The target is a polymerase beta nucleotidyltransferase domain-containing protein from Pseudomonadota, and the sequence here may cover just one domain. The site in question is a mostly helical patch, with a neighbouring strand and loops.

Target sequence: MQSDKLTEMVKICQILAEFPRILFAVLVGSRADGRAKEQSDWDIAVQWRYGEEPLDRIAEHESLRNRLAHELGVIDSKIDLIDLSSVRLAMKALVAEEGRLLVANDELAWSKFLTRTWRELEDFYWERTHAA

The starting design, a helical minibinder of 75 residues: SEREERLEFLVERFEEAGGWPAFQIALVLAERVDDPELRRRLEEAFDRHAEEYFAEYGEEFAEEFERIRRRLRGQ

In silico complex, binder last:
């Protein structure tokens, strides 16, 4: 049980290393908080390098999903791969507050994501308590 | 070429994807696929996904589907 979880995490990190355009990647959901069962989805949030042409970004995103599904022995729909460039504050907050960092190839990008997300949350809550 | 291989890979992913999550792939492909055979495959898969969506969820988003379809046809 414990060694199976470690094996899966090692596989995921090895696969992520094959994608050098990843700035950072974060495990979220039940696999991150210890509630996962064998059939649970793999929820992985990814920040791709900025300024990539959309075709290239989507192709790498889908290639990563396919690679993860293959190595983990699950169908593609079990890999919930989240592109952080296209999500709303609620998902950013989940990643920042509850995520388990898998790789940070660009530690500054990771730090900026955290800072910006926390600042957006502060603005959101201030607006809700002071809006008239 | 490498670009053509990426386009074919994405069309295959779109053909295999079930349901709505594939629309972002279709939008990116609509502006980039020039090969007539690959475009035919893309259009066929789009029509299939749209039919499946309408059968399950109704036609609330029919106008959005038609807009994407026009882009696939180069309109």
């Amino acid at each position: 049980m414990q060694s199976d979880k470690l094996t899966e995490m090692v596989k995921i990190c090895q696969i992520l290393a094959e994608f050098p355009r990843i700035l950072f990647a974060v495990l979220v959901g039940s696999r991150a908080d210890g509630r996962a069962k064998e059939q649970s989805d793999w929820d992985i949030a990814v920040q791709w390098r900025y300024g990539e042409e959309p075709l290239d970004r989507i192709a790498e995103h889908e290639s990563l999903r396919n690679r993860l599904a293959h190595e983990l022995g699950v169908i593609d729909s079990k890999i919930d791969l989240i592109d952080l460039s296209s999500v709303r504050l609620a998902m950013k907050a989940l990643v920042a507050e509850e995520g388990r960092l898998l790789v940070a190839n660009d530690e500054l990008a990771w730090s900026k994501f955290l800072t910006r997300t926390w600042r957006e949350l502060e603005d959101f809550y201030w607006e809700r308590t002071h809006a008239a | 070429s490498e670009r053509e291989e990426r386009l074919e890979f994405l069309v295959e992913r779109f053909e295999e994807a079930g349901g709505w999550p594939a629309f972002q792939i279709a939008l990116v492909l609509a502006e980039r696929v020039d090969d007539p055979e690959l475009r035919r495959r893309l259009e066929e898969a789009f029509d299939r996904h749209a039919e499946e969506y309408f059968a399950e969820y109704g036609e609330e988003f029919a106008e959005e589907f038609e807009r994407i379809r026009r882009r696939l046809r180069g309109q």

Every structure and binding effect below is computed, and none has been measured. Each mutant is built on and compared with the reference, the best design so far. Changes always refer to the binder.

Problem: The starting design has no reliable placement on the target, so its residues have no known partners. What does F9H/L10F do in helix 1?

Solution: The mutant is less likely to bind, by the model. Its placement is also uncertain, so contacts cannot explain the cost of a more polar position 9 and a bulkier position 10.

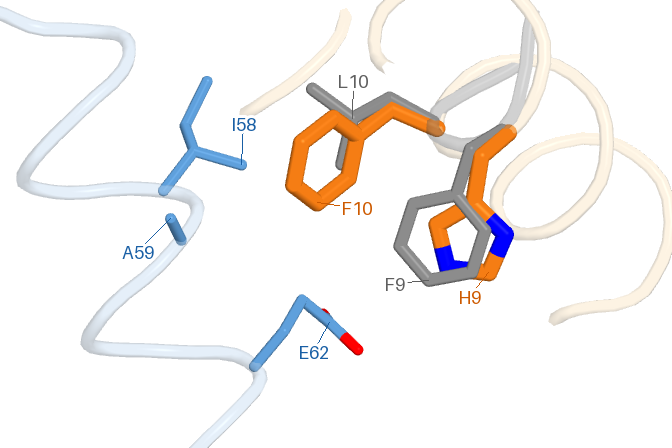
F9H and L10F near target I58, A59 and E62, with the old binder laid onto the new pose, old side chains gray, new ones orange and target residues blue. Dashes in these pictures mark polar contacts in a single prediction; only those that persist from model to model count as bonds in the text.

Problem: R13Q/I25V removes a positive charge from helix 1 and shortens a hydrophobic side chain in helix 2. With neither residue's partners known, what would you expect?

Solution: The pair is predicted to destabilize the complex. No dependable binding mode emerges, and either change could be responsible.

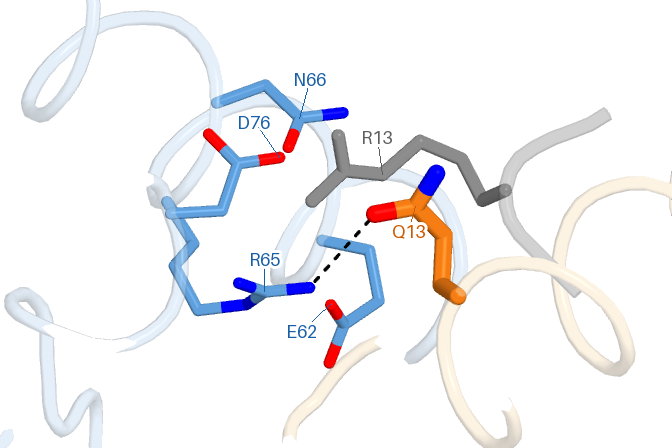
R13Q beside target E62, R65, N66 and D76.

Problem: What if two helix 1 arginines, both without assigned contacts, turn hydrophobic in R3F/R13L?

Solution: Binding becomes less likely in the model, and the docking stays unresolved. Losing positive charge may hurt near a site with several acidic residues, though that is only a guess.

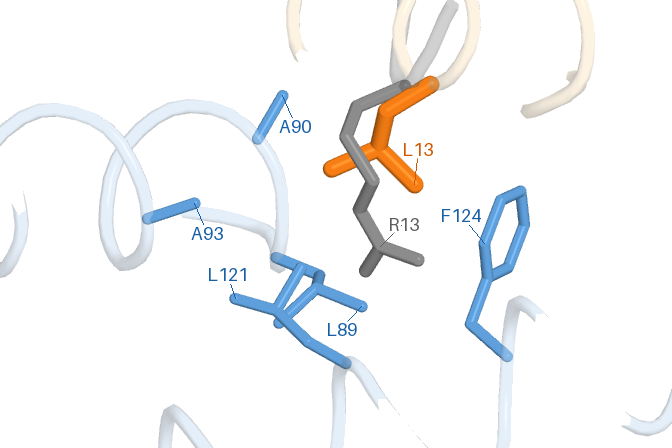
R13L near target L89, A90, A93, L121 and F124, with the old binder overlaid on the new pose.

Problem: R6D/F9K reverses one charge in helix 1 and replaces an aromatic ring with lysine, again with no contacts to go on. How does it fare?

Solution: The model rates this mutant less likely to bind. It offers no trustworthy interface to explain why, and the starting design remains the reference.

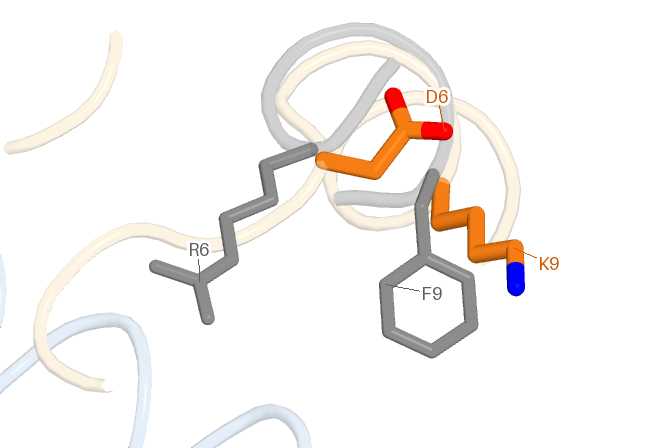
R6D and F9K, with the old binder overlaid on the new pose and no target residue close enough to draw.

Problem: Q24R/A62P puts a positive charge in helix 2 and a proline in helix 4, at positions with no established partners. What follows?

Solution: These changes are predicted to stabilize the complex, and the mutant becomes the reference. The binder now has a well-defined pose, in which its R24 forms a salt bridge with target D83, while its P62 makes no lasting contact. Arginine offers aspartate an opposite charge that glutamine lacks, which is a plausible explanation, but the proline may also contribute through the fold.

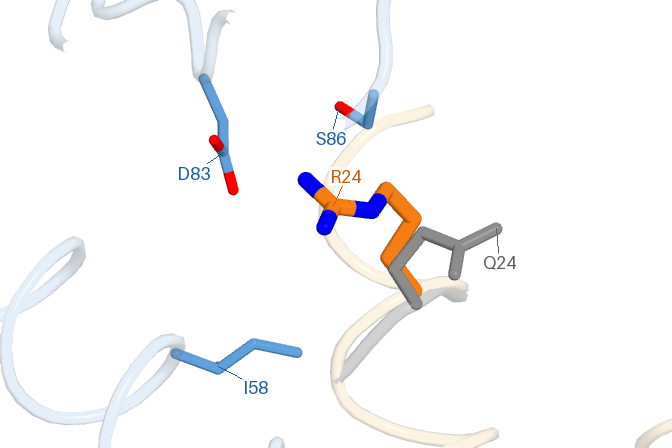
Q24R with target I58, D83 and S86.

Problem: Binder R6 forms a salt bridge with target D56, while Y57 in helix 3 has no regular partner on the target. What comes of the conservative pair R6K/Y57F?

Solution: By the model, this mutant is more likely to bind, so both changes carry forward. K6 keeps the bridge to D56 and also rests against target A59, while F57 stays out of the interface. Lysine may fit this spot more neatly, although its effect cannot be separated from the loss of the tyrosine hydroxyl.

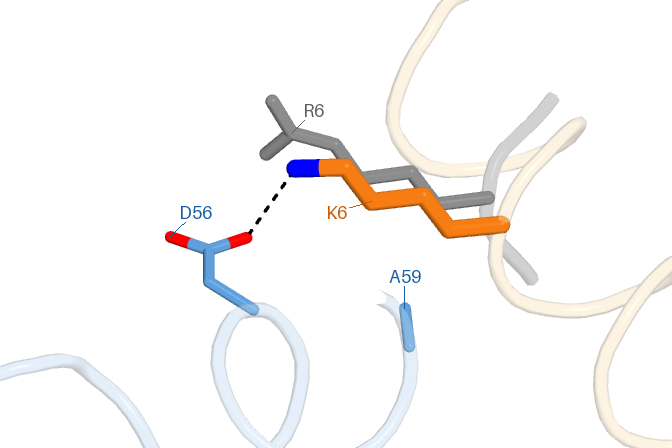
R6K next to target D56 and A59.

Problem: Binder F9 lies against target E62, and the binder's loop residue R32 pairs with target E53 while leaning on L55. What does F9Y/R32M do?

Solution: It is predicted to destabilize the complex greatly, and the binder can no longer be placed with confidence. Methionine could plausibly cover L55, but it has no charge to offer E53. The added hydroxyl at position 9 may carry its own cost.

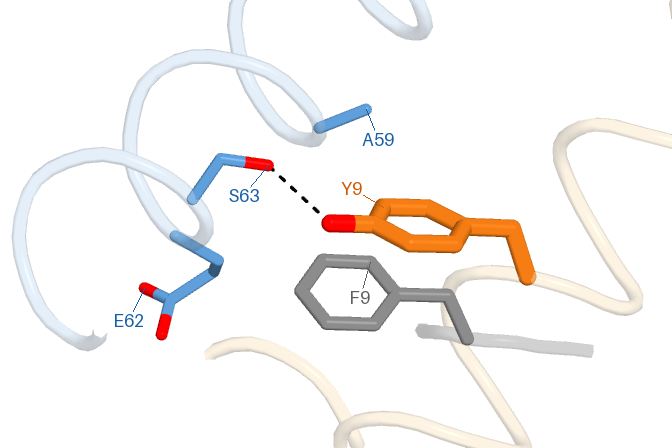
F9Y alongside target A59, E62 and S63.

Problem: Binder L10 nestles among target I58, A59 and E62, and its neighbour F9 also touches E62. How does F9R/L10I compare with the reference?

Solution: The mutant is far less likely to bind in the model, with no settled pose. Arginine might have paired with E62, but no such gain is evident. Losing the ring may weaken the packing, and isoleucine, which branches closer to the backbone, may not fill leucine's place.

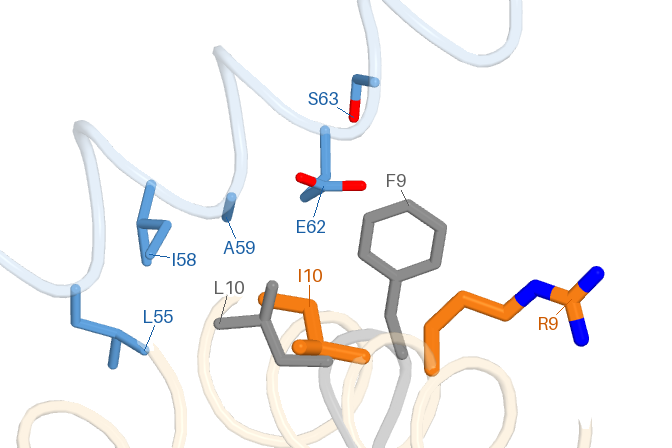
F9R and L10I, laid onto the earlier design's pose, near target L55, I58, A59, E62 and S63.

Problem: Binder R24 bridges to target D83 but sits near the target's positive R65, and binder R32 contacts E53 and L55. What happens with R24I/R32H?

Solution: A large destabilization is predicted, and the binding mode becomes uncertain. Isoleucine is uncharged and histidine mostly neutral, so the likely loss of salt bridges seems to outweigh any relief from repulsion by R65.

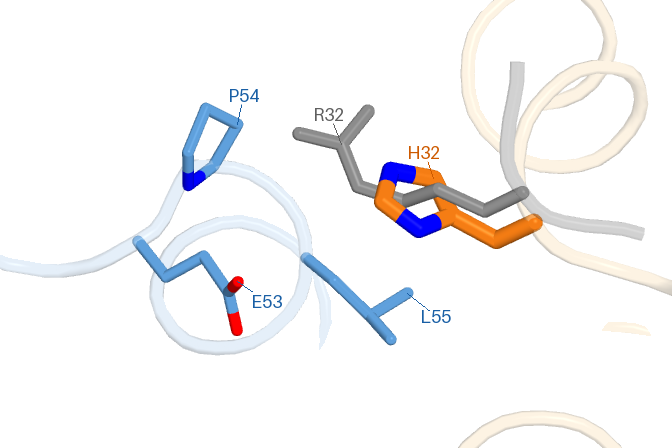
R32H near target E53, P54 and L55.

Problem: F9R/R24E puts a positive charge where F9 touches target E62, and a negative one where R24 meets target D83 near R65. How does this arrangement fare?

Solution: Modelled binding is much less likely, and no reliable pose remains. Glutamate might attract R65, but it would also face a like charge in D83. Since F9R comes along too, the charge reversal cannot take all the blame.

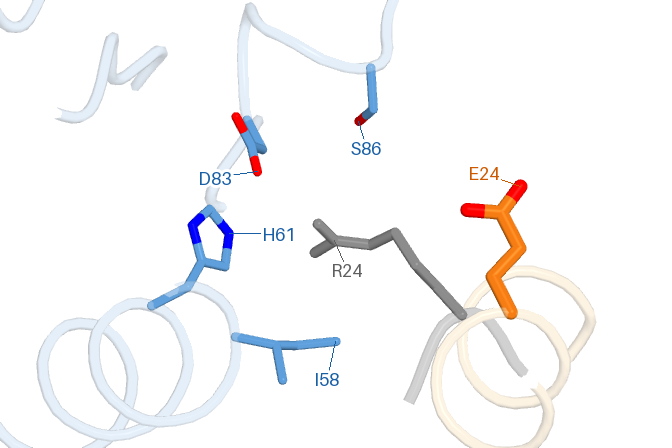
R24E, superimposed on the earlier design's pose, with target I58, H61, D83 and S86.

Problem: Binder L7 in helix 1 touches target L55, and V28 in helix 2 touches both L55 and I58. What is the effect of L7I/V28N?

Solution: The changes are predicted to destabilize the complex severely, leaving the docking unresolved. Asparagine would press a polar amide against hydrocarbon side chains that cannot hydrogen-bond with it. That is a probable cost, and reshaping position 7 may add to it.

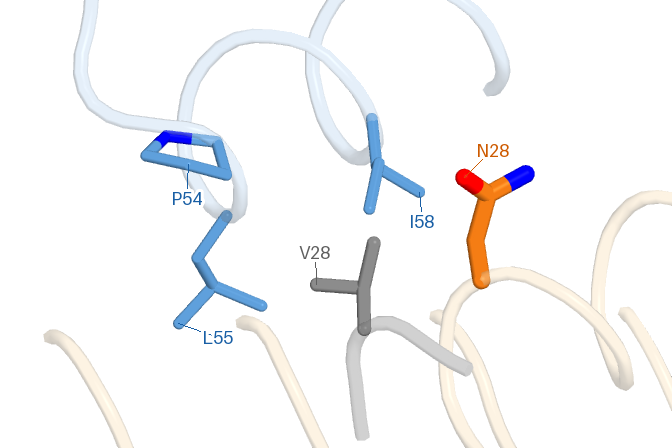
V28N facing target P54, L55 and I58.

Problem: L10A/R32K trims the leucine that meets target I58, A59 and E62, and swaps one positive side chain for another beside E53 and L55. Which way does it go?

Solution: The model finds binding far less likely and cannot settle on a placement. Alanine probably leaves a gap in the packing. Lysine keeps the charge but has less reach than arginine, so it may matter as well.

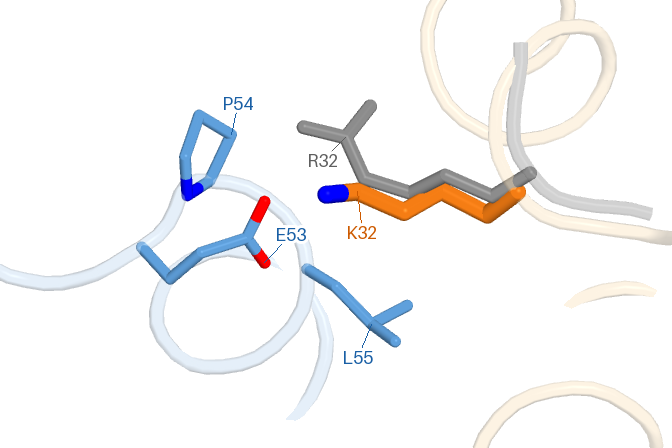
R32K, laid onto the earlier design's pose, beside target E53, P54 and L55.

Problem: Binder R13 forms salt bridges with target E62 and D76, close to the like-charged R65, while binder F9 rests on E62. What does F9M/R13F bring?

Solution: It brings a steep predicted loss of complex stability, with no clear pose. Phenylalanine cannot replace arginine's charge pairing, and flexible methionine may be a poor substitute for the flat ring at position 9.

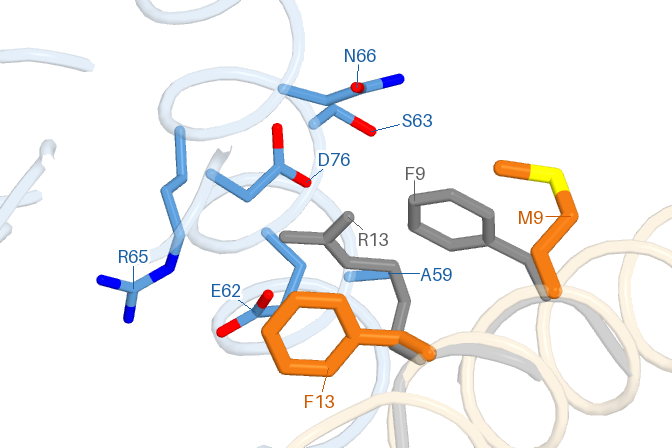
F9M and R13F, overlaid on the earlier design's pose, with target A59, E62, S63, R65, N66 and D76.

Problem: Binder R3 only grazes target L55, whereas R13 pairs with E62 and D76. What about R3W/R13M?

Solution: This mutant is much less likely to bind, by the model, and its position on the target is uncertain. Methionine is long and flexible like arginine but neutral, which again suggests that charge matters at position 13. The bulky tryptophan could also interfere.

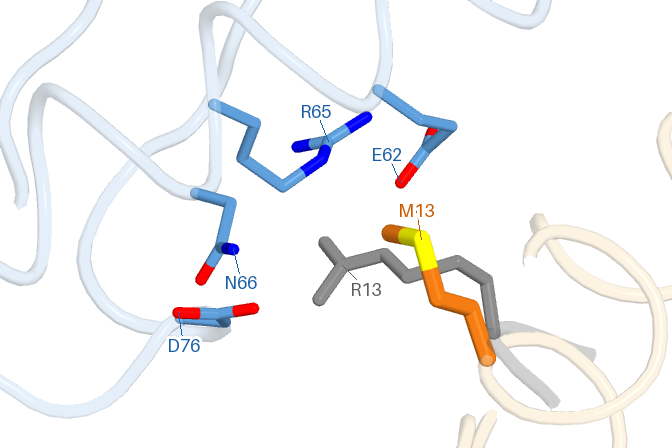
R13M, placed in the earlier design's pose, near target E62, R65, N66 and D76.

Problem: Neither E16 in helix 1 nor Y53 in helix 3 of the binder keeps up a contact with the target. What does E16R/Y53L do?

Solution: The pair is predicted to stabilize the complex greatly, making this mutant the reference. Neither new side chain touches the target consistently, but elsewhere binder P21 now meets target R65, and binder R24 gains packing against D83. The effect appears indirect. E16R makes the binder more positive, which may suit this acidic site, and Y53L may adjust how the helices sit together.

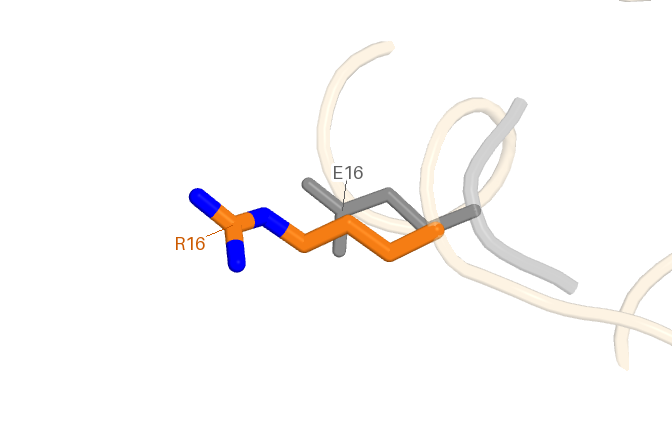
E16R, with no target residue near enough to be shown.

Problem: Binder R32 still pairs with target E53 and leans on L55, while F61, in a binder loop, has no persistent target contact. How does R32Y/F61H turn out?

Solution: By the model, binding is far less likely. Y32 lies against target P54 and L55, but the E53 salt bridge is gone, and binder R24 loses its packing on D83. H61 makes no lasting contact. The ring's packing apparently fails to repay the lost charge pair, though H61 could also disturb the fold.

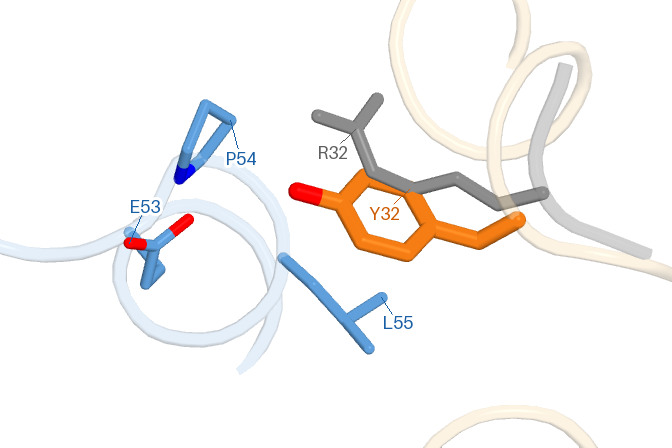
R32Y with target E53, P54 and L55.

Problem: R32Y/F54R again replaces the arginine that contacts target E53 and L55, now alongside a change to F54, a helix 3 residue outside the interface. What happens in this combination?

Solution: Strong destabilization is predicted. Y32 touches only L55, and R54 finds no regular partner. Binder P21 loses its packing on target R65, as does binder R24 on I58 and D83. Both R32Y mutants give up the E53 bridge, suggesting a shared cause, and a charge at position 54 may also unsettle the binder's own packing.

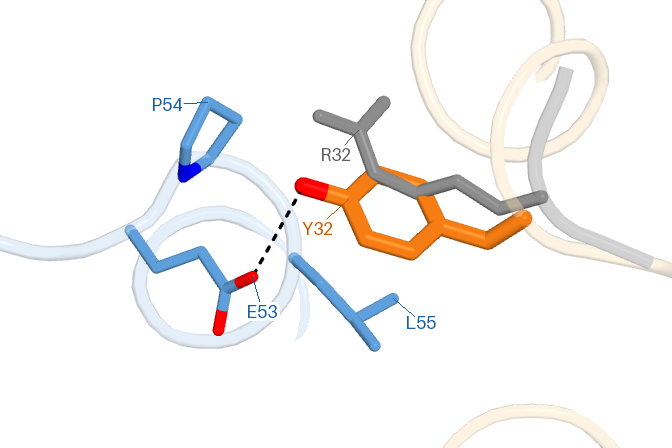
R32Y in the R32Y/F54R mutant, beside target E53, P54 and L55.

The best design overall carries R6K/E16R/Q24R/Y53L/Y57F/A62P. It has a confidently predicted interface and, by the model, is far more likely to bind than the starting design.

Final sequence: SEREEKLEFLVERFERAGGWPAFRIALVLAERVDDPELRRRLEEAFDRHAEELFAEFGEEFPEEFERIRRRLRGQ

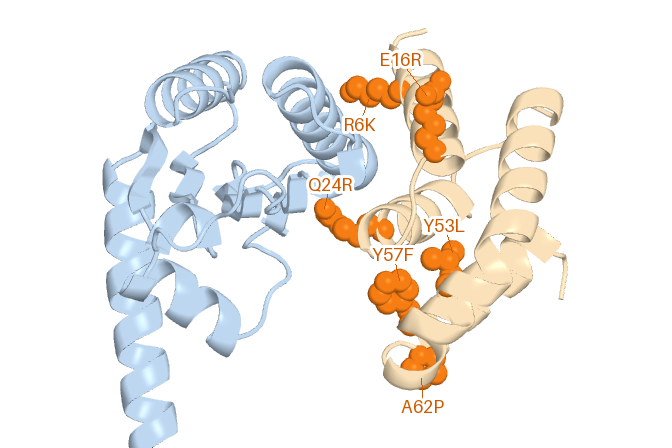
The whole final complex, with the target pale blue, the binder pale orange and the side chains that differ from the start as orange spheres.

What does this target want from a binder? The predictions favor a hydrophobic centre, supplied by helices 1 and 2, surrounded by positive charges. Binder L7, L10, I25 and V28 together cover the patch around target L55, I58 and A59. Alongside them, binder F9 lies on E62 and S63, P21 on R65, and R3 on L55.

Around that centre, the model favors long, positive side chains facing the target's acids: K6 for D56, R13 for E62 and D76, R24 for D83, and R32 for E53. R13 also hydrogen-bonds to target N66. Lysine serves at position 6, while every mutant that replaces arginine at 13, 24 or 32 is predicted to fare worse. Positions outside the interface deserve attention too, as E16R/Y53L shows.

Because the changes come in pairs, each preference for a single residue is an inference. Taken together, the predictions argue against removing or reversing those positive charges, replacing the phenylalanine at 9, reshaping the leucines at 7 and 10, or putting a polar side chain at 28.